The starting design was a nanobody (VHH) modelled against a DUF2325 domain-containing protein from Bacillota. Residues are numbered sequentially along each chain, rather than by an antibody convention.

Target: MSIVVIGGDHLGSIEKNLYAVGVQELTHISGRNSPAKAKLAISKKTDAVLVLTDYINHNTAAMAKNLAKAHSIPLIFAKRSWTSVAEKLKSEGIIGR

Starting design: DVQLVESGGGLVQPGGSLRLSCAASGDILSSSLVGWYRQAPGKQRELVATITASGRTNYADSVKGRFTISRDNAKNTVYLQMNSLRPEDTAVYYCNANGLEEDLSPEQYWGQGTLVTVSS

Modelled complex:
Amino acid sequence: MSIVVIGGDHLGSIEKNLYAVGVQELTHISGRNSPAKAKLAISKKTDAVLVLTDYINHNTAAMAKNLAKAHSIPLIFAKRSWTSVAEKLKSEGIIGR
Amino acid sequence: DVQLVESGGGLVQPGGSLRLSCAASGDILSSSLVGWYRQAPGKQRELVATITASGRTNYADSVKGRFTISRDNAKNTVYLQMNSLRPEDTAVYYCNANGLEEDLSPEQYWGQGTLVTVSS
């Protein structure tokens, strides 16, 4: 599974735990980076886009939403914590229970 | 103590078909993110297909239209139906199951693999 994570300065435990739940390719785009970096990272091979809503640039979040819609890629919003990310992965039906 | 066991590999001619099975000793497969991976000699392991807990599927471009991943929750088994096999599909195929424990800790399991050889 290939995932693009947008937002936050550092992923902390989120990065390790994403690999541990079956992510094979992970690209992290800081929420303070320009929208151009996120546009380059999101492709037709991207399986999901995860947006971390804490301290994210308004323009970057809007661009990610438009690109995910244009490519029919699942878009997931979560807070910057593993607990929030894990709960959203469950509620979106990516990982069960 | 969950174990994944792949089966159904073997020798097949180009254009042939095989069905791989991934069975678990526990019920992990019924609500897991399950992936099939393959590794040819001298190459890196690559993702072939995934099925999410909700049943959404995704495929590598090289197998799209030829391979189908499916889940049978009653049998606690995930399948990979491989049609129109080519010599470049020759690899060891691995099943991977991913889930979360009650405390949201990640859990991940791998099988030991089943060999698929496509040769005339």
């Amino acid at each position: 599974m290939s995932i693009v994570v947008i937002g936050g300065d550092h992923l902390g435990s989120i990065e390790k735990n994403l690999y541990a739940v079956g992510v094979q390719e992970l690209t992290h785009i800081s929420g303070r980076n320009s929208p151009a970096k996120a546009k380059l990272a999101i492709s037709k091979k991207t399986d999901a886009v995860l947006v971390l809503t804490d301290y994210i640039n308004h323009n970057t979040a809007a661009m990610a939403k438009n690109l995910a819609k244009a490519h029919s890629i699942p878009l997931i919003f979560a807070k910057r914590s593993w607990t929030s990310v894990a709960e959203k992965l469950k509620s979106e039906g990516i990982i069960g229970r | 103590d969950v174990q994944l066991v792949e089966s159904g590999g073997g020798l097949v001619q180009p254009g042939g078909s095989l069905r791989l099975s991934c069975a678990a000793s526990g019920d992990i497969l019924s609500s897991s993110l399950v992936g099939w991976y393959r590794q040819a000699p001298g190459k890196q392991r690559e993702l072939v297909a995934t099925i999410t807990a909700s049943g959404r599927t995704n495929y590598a471009d090289s197998v799209k239209g030829r391979f189908t991943i499916s889940r049978d929750n009653a049998k606690n088994t995930v399948y990979l139906q491989m049609n129109s096999l080519r010599p470049e599909d020759t690899a060891v195929y691995y099943c991977n199951a991913n889930g979360l424990e009650e405390d949201l800790s990640p859990e991940q399991y791998w099988g030991q693999g089943t060999l698929v050889t496509v040769s005339s």

The nanobody gripped the target's C-terminal loop. Binder Ser31 in CDR1 and Ala53 and Ser54 in CDR2 formed backbone hydrogen bonds with target Gly93, Ile94 and Gly96, while binder Leu33 rested on target Met1 and Ile95. In CDR3, Leu100, Leu104 and Pro106 covered helical surfaces around target Val21 and Ala86. Framework Tyr37 hydrogen-bonded to target Gln24. All structures and effects on binding were computed, and none was measured experimentally.

## Trial 1: D27Y and G99D

Combining D27Y and G99D sharply decreased predicted affinity. Binder Asp27 had made no lasting contact, Gly99 had only brushed target Val21 and Ile95, and the variant could not be placed reliably. A carboxylate may be unwelcome beside those nonpolar residues, but the mutations were not tested separately.

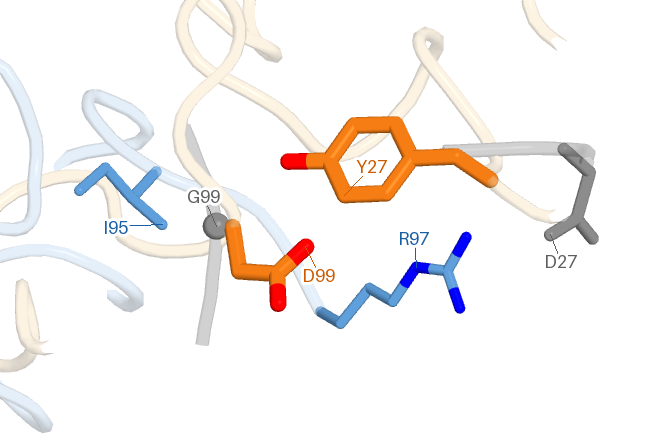
G99D and D27Y are overlaid on the parent's pose near target Ile95 and Arg97, with old side chains gray, new ones orange and target residues blue. Each close-up shows one of several predicted models, with close polar atoms joined by dashes; a bond that most other predictions lack is treated as absent in the text.

## Trial 2: L33V

L33V caused a large decrease in predicted affinity. Binder Leu33 had lain against target Met1 and Ile95, whereas valine yielded no dependable binding geometry. The shorter, β-branched side chain probably could not fill this hydrophobic site.

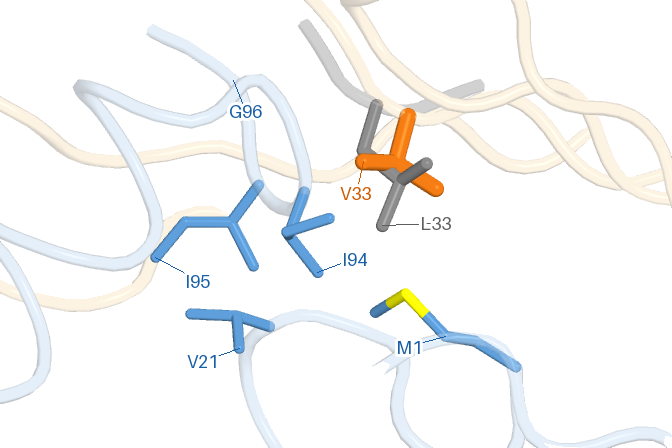
L33V is shown with target Met1, Val21, Ile94 and Ile95.

## Trial 3: L33F

With L33F, predicted affinity was essentially unchanged. Phenylalanine preserved the leucine's contacts with target Met1 and Ile95 and also reached Asp47. The site thus appeared to tolerate extra bulk without rewarding it, and the parent sequence kept leucine.

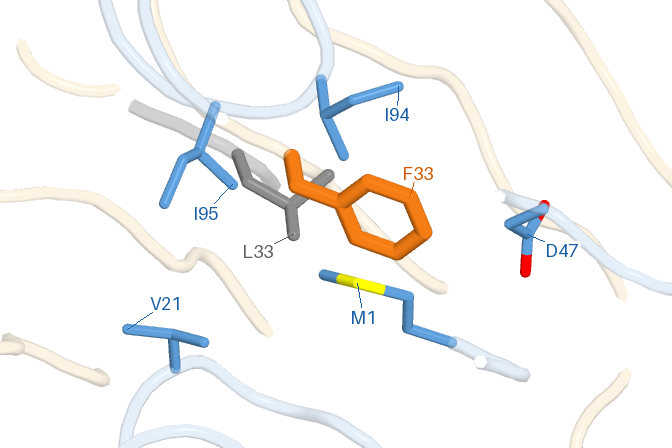
L33F is shown with target Met1, Asp47 and Ile95.

## Trial 4: L100V

Predicted affinity fell steeply with L100V. Binder Leu100 had bridged target Ala86, Lys90 and Ile95, and the variant's position on the target was uncertain. Leucine's length may be needed to span the gap between helix and C-terminal loop.

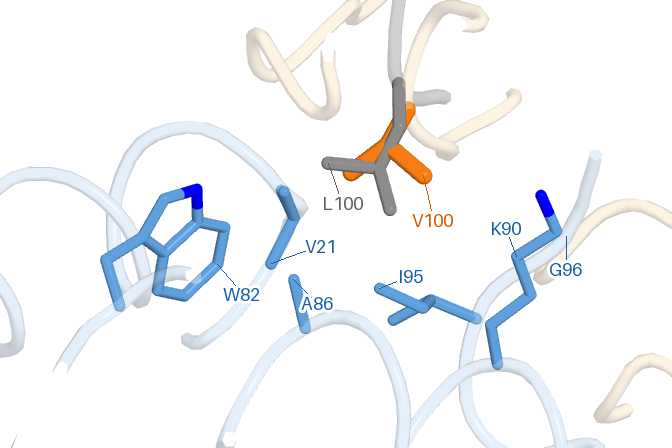
L100V is shown with target Ala86, Lys90 and Ile95.

## Trial 5: S54N and N98H

S54N together with N98H greatly decreased predicted affinity. Binder Ser54 had hydrogen-bonded to the target's Gly93 backbone, and Asn98 had touched target Val21. No reliable complex emerged, leaving the contribution of each mutation unresolved.

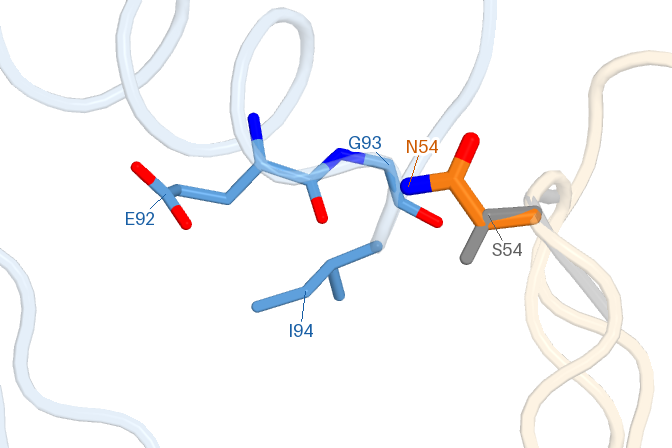
S54N is overlaid on the parent's pose beside target Glu92, Gly93 and Ile94.

## Trial 6: T52W

T52W produced a large increase in predicted affinity. Binder Thr52 had touched target Ile94 and hydrogen-bonded to the Gly93 backbone. Tryptophan kept the Ile94 contact and extended across target Met1, Asp47 and Pro74. Burying this broad, largely nonpolar patch apparently outweighed losing both the threonine's hydrogen bond and that between binder Asn58 and target Asp47. The variant became the parent sequence.

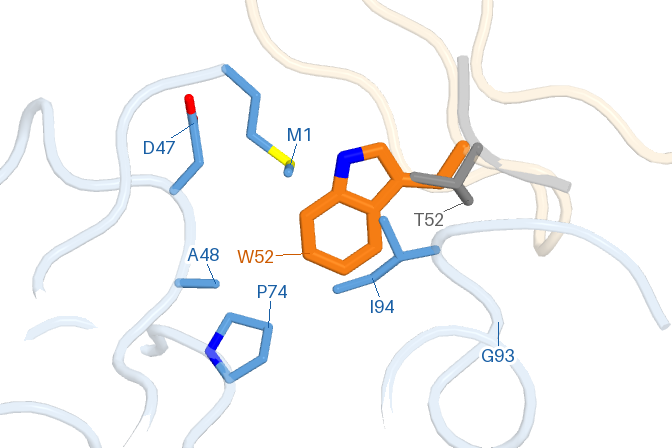
T52W is shown with target Met1, Asp47, Pro74 and Ile94.

## Trial 7: W52F and Q108A

The pair W52F and Q108A markedly decreased predicted affinity. Phenylalanine still met target Met1, Asp47 and Ile94 but no longer reached Pro74. Binder residue 108, by now peripheral, only grazed target Ala20 as alanine. Binder Asn98 also lost a hydrogen bond to the target's Gly22 backbone, and Leu100 lost contact with target Lys90. The smaller ring was a plausible cause, although its effect was not isolated.

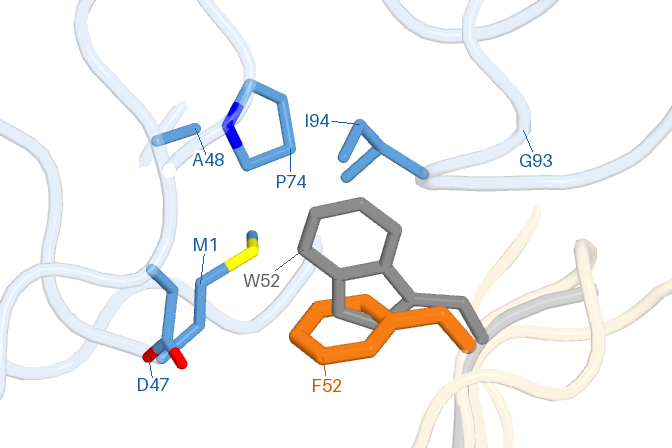
W52F is shown with target Met1, Asp47, Pro74 and Ile94.

## Trial 8: S31E

S31E left predicted affinity about the same and was not retained. The backbone hydrogen bond to target Gly96 persisted, as expected for an interaction that needs no side chain. Glutamate added contact with target Gly96 and Arg97, and binder Asp61 gained a salt bridge to target Lys45, without evident benefit.

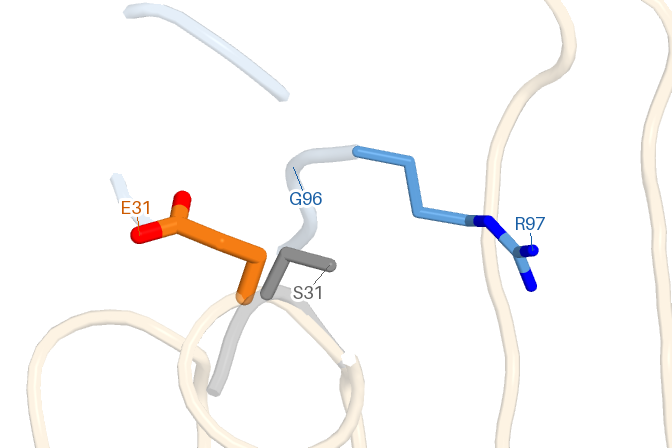
S31E is shown with target Gly96 and Arg97.

## Trial 9: S54Q

No appreciable change in predicted affinity followed S54Q. Glutamine kept the backbone pairing with target Gly93 but lost serine's side-chain hydrogen bond, which therefore seemed dispensable. The parent sequence was unchanged.

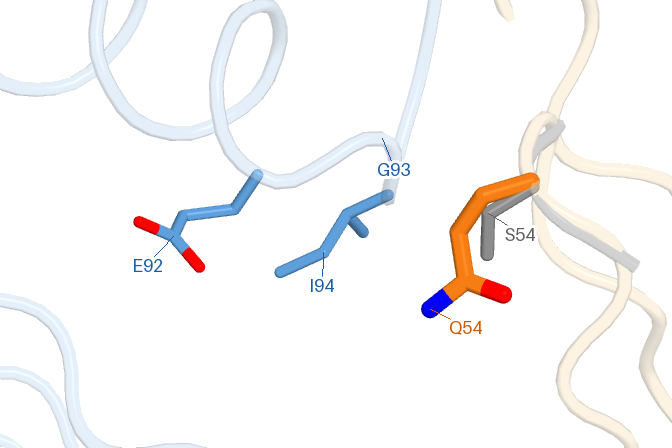
S54Q is shown with target Glu92, Gly93 and Ile94.

## Trial 10: A53V and S54N

Predicted affinity increased with A53V and S54N, and both entered the parent sequence. Valine kept alanine's backbone bonds and contact with target Ile95 while also leaning on Ile94. Asparagine moved the side-chain hydrogen bond from the backbone of target Gly93 to that of Glu92. Elsewhere, binder Ser32 and Leu100 gained hydrogen bonds to target Arg97 and Gly96, respectively, and binder Asp61 paired with target Lys45. The loop seemed more snugly held, though neither mutation could be credited alone.

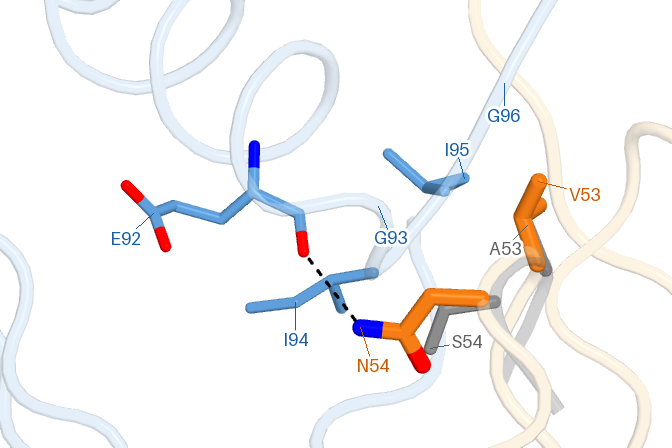
A53V and S54N are shown with target Glu92, Gly93, Ile94 and Ile95.

## Trial 11: S32Y and R56N

Introducing S32Y and R56N decreased predicted affinity. Binder Ser32 had hydrogen-bonded to target Arg97, while Arg56 had lain along target Pro74 and bonded to the Ser72 backbone. Neither replacement maintained contact. Tyrosine may have been too bulky, asparagine too short, or both.

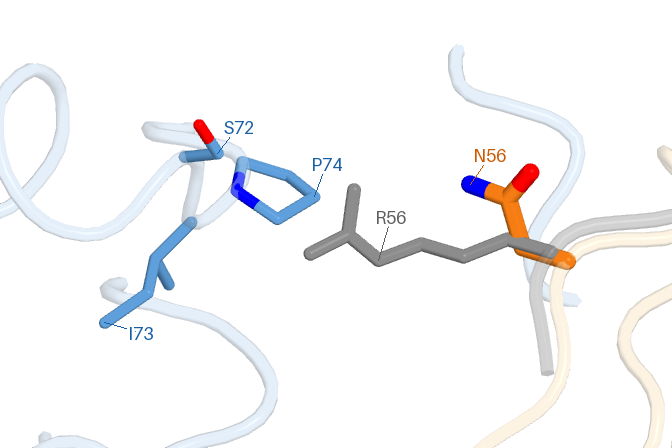
R56N is shown with target Ser72, Ile73 and Pro74.

## Trial 12: W52I and N54S

W52I with N54S led to a large decrease in predicted affinity. Isoleucine touched only target Ile94, giving up Met1, Asp47 and Pro74, and serine bonded to the backbone of target Gly93 instead of Glu92. Restored hydrogen bonds from binder Asn58 and Gln108 to target Asp47 and Ala20 did not appear to compensate.

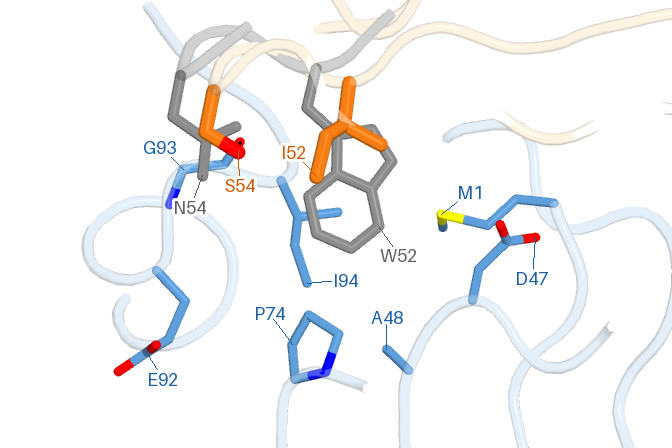
W52I and N54S are shown with target Met1, Asp47, Pro74, Glu92, Gly93 and Ile94.

## Trial 13: W52I and G99T

Predicted affinity dropped sharply when W52I was paired with G99T. Isoleucine again reached only target Ile94, and threonine, like the glycine before it, scarcely met the target. Binder Ser32 and Glu107 lost their links to target Arg97, and Leu100 lost its backbone bond to target Gly96, suggesting a disturbed fit along the C-terminus.

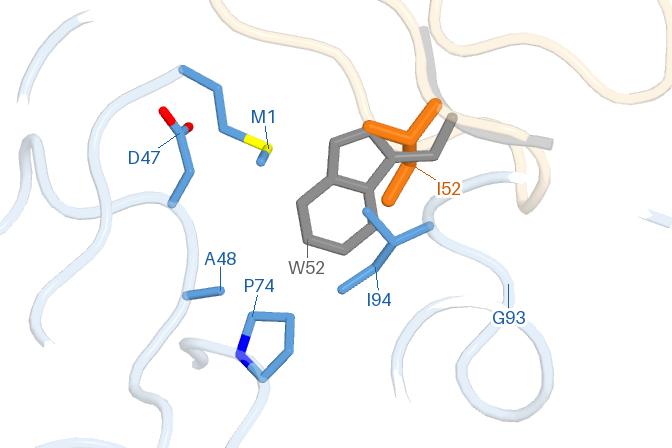
W52I is shown with target Met1, Asp47, Pro74 and Ile94.

## Trial 14: W52I

On its own, W52I strongly decreased predicted affinity. Contacts with target Met1, Asp47 and Pro74 disappeared, although binder Asn58 regained its bond to target Asp47. This mutation was thus sufficient to explain a large loss in the preceding two trials. Hydrophobicity without the breadth of the indole ring seemed inadequate here.

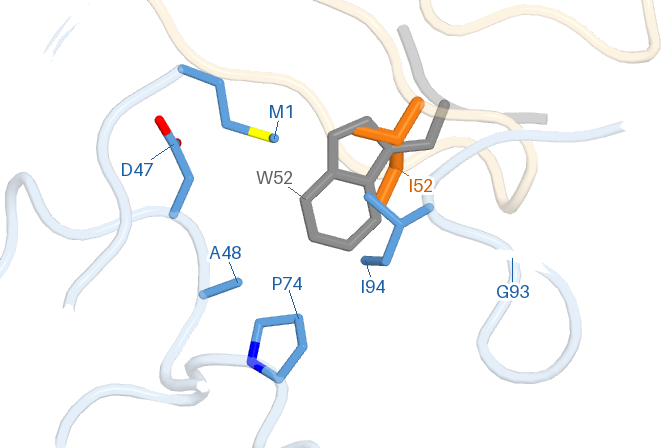
The single mutation W52I is shown with target Met1, Asp47, Pro74 and Ile94.

## Trial 15: Q108I

Q108I decreased predicted affinity. Binder Gln108 had only skimmed target Tyr19, Ala20 and Gly22, whereas isoleucine settled against Ala20. The contacts did not explain the loss, though a polar residue may better suit this edge of the interface.

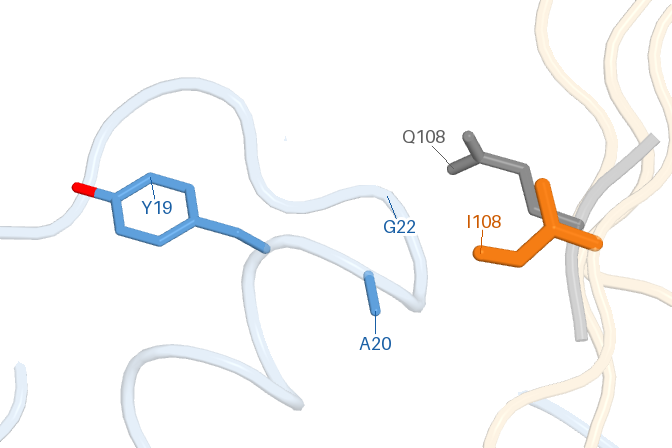
Q108I is shown with target Tyr19, Ala20 and Gly22.

## Trial 16: N98W and Q108L

A large decrease in predicted affinity accompanied N98W and Q108L. Tryptophan extended the asparagine's contact with target Val21 to Ala20 and Gly22, but leucine made no persistent contact, and binder Tyr37 no longer rested against target Gln24. The large ring may have displaced its neighbors, although either mutation could have contributed.

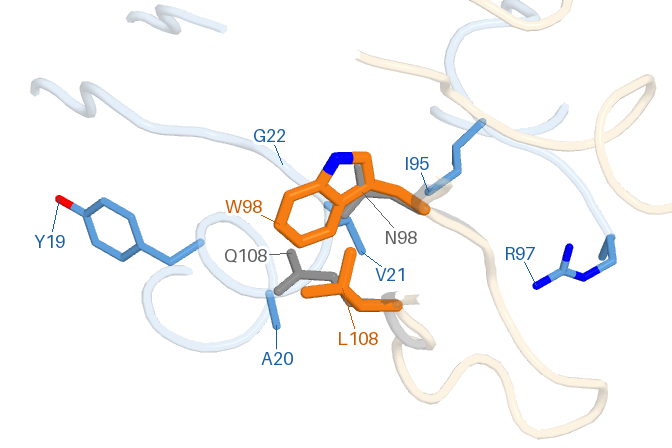
N98W and Q108L are shown with target Tyr19, Ala20, Val21 and Gly22.

## Trial 17: L104N

Predicted affinity held steady with L104N, which was not carried forward. Binder Leu104 had covered target Thr83, Ala86 and Glu87. Asparagine retained the Ala86 contact and the backbone bond to target Trp82, and hydrogen-bonded to Glu87 and Lys90. This partly charged surface apparently accepted either chemistry, even though binder Ser32 and Glu107 lost their links to target Arg97.

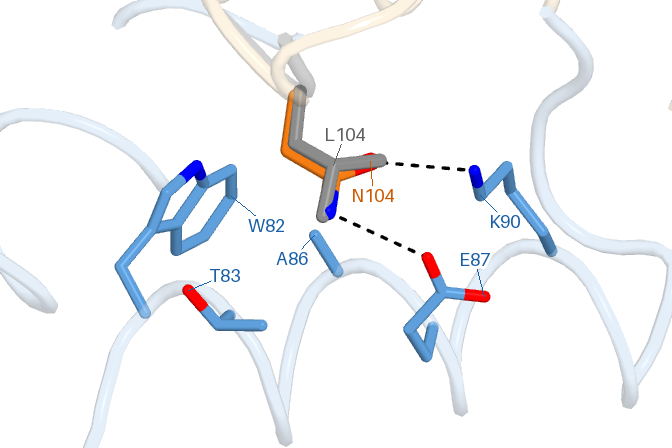
L104N is shown with target Trp82, Ala86, Glu87 and Lys90.

## Trial 18: E102P

E102P had little effect on predicted affinity and was not kept. Neither glutamate nor proline engaged the target consistently, suggesting an exposed position in CDR3 that tolerated a stiffer backbone.

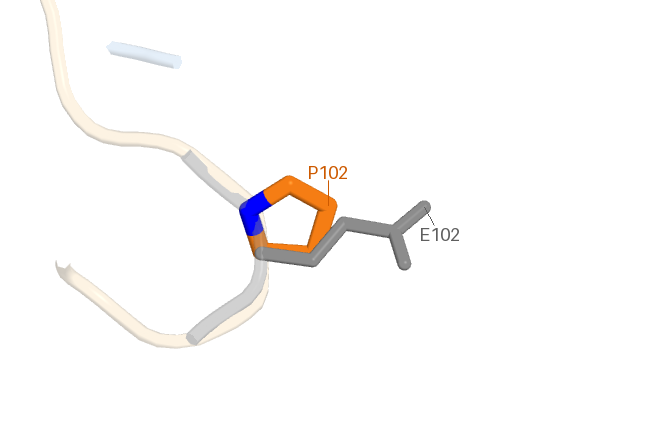
E102P is shown with no target residue near enough to be drawn.

## Trial 19: V53S

V53S substantially decreased predicted affinity. Serine kept the backbone bonds and the contact with target Ile95 and added a hydrogen bond to Gly93, but lost valine's nonpolar contact with Ile94. Binder Ser32 and Leu100 also lost their bonds to target Arg97 and Gly96. A hydroxyl was probably a poor substitute for hydrophobic bulk beside the isoleucines.

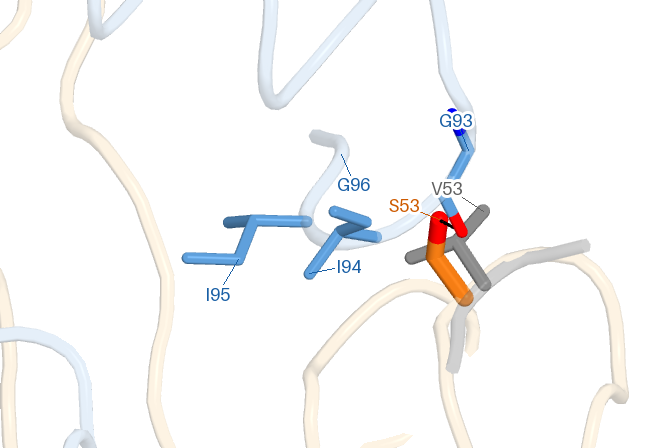
V53S is shown with target Gly93, Ile94, Ile95 and Gly96.

## Final design

The best design, from trial 10, carried T52W, A53V and S54N. Its interface was modelled with confidence, and its predicted affinity was far higher than that of the starting design.

Final sequence: DVQLVESGGGLVQPGGSLRLSCAASGDILSSSLVGWYRQAPGKQRELVATIWVNGRTNYADSVKGRFTISRDNAKNTVYLQMNSLRPEDTAVYYCNANGLEEDLSPEQYWGQGTLVTVSS

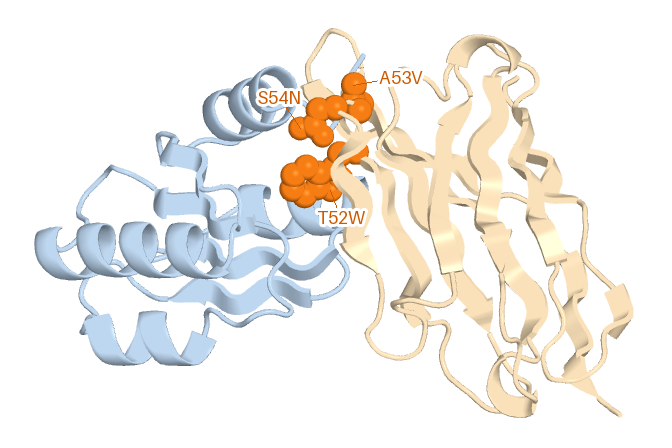
The final complex is shown with the target pale blue, the binder pale orange and the side chains that differ from the start as orange spheres.

The predictions favored a binder that pairs its backbone with target Gly93, Ile94 and Gly96 and surrounds that loop with well-fitted nonpolar side chains. The clearest preference was for tryptophan at binder position 52, spanning target Met1, Asp47, Pro74 and Ile94. Valine suited position 53, alongside Asn54 reaching the target's Glu92 backbone. Position 33 called for leucine or phenylalanine against target Met1 and Ile95, and position 100 for leucine between target Ala86, Lys90 and Ile95. Binder Ser32 and Arg56 were best left in place, on the evidence of their joint replacement, while positions 31, 54, 102 and 104 allowed some variation.

The predictions disfavored shortening Leu33 or Leu100, shrinking Trp52, placing serine at position 53 and putting isoleucine at the peripheral position 108. Changes at positions 98 and 99 also fared poorly, though only ever in combination with others. Overall, covering the target's hydrophobic patches appeared to matter more than adding hydrogen bonds.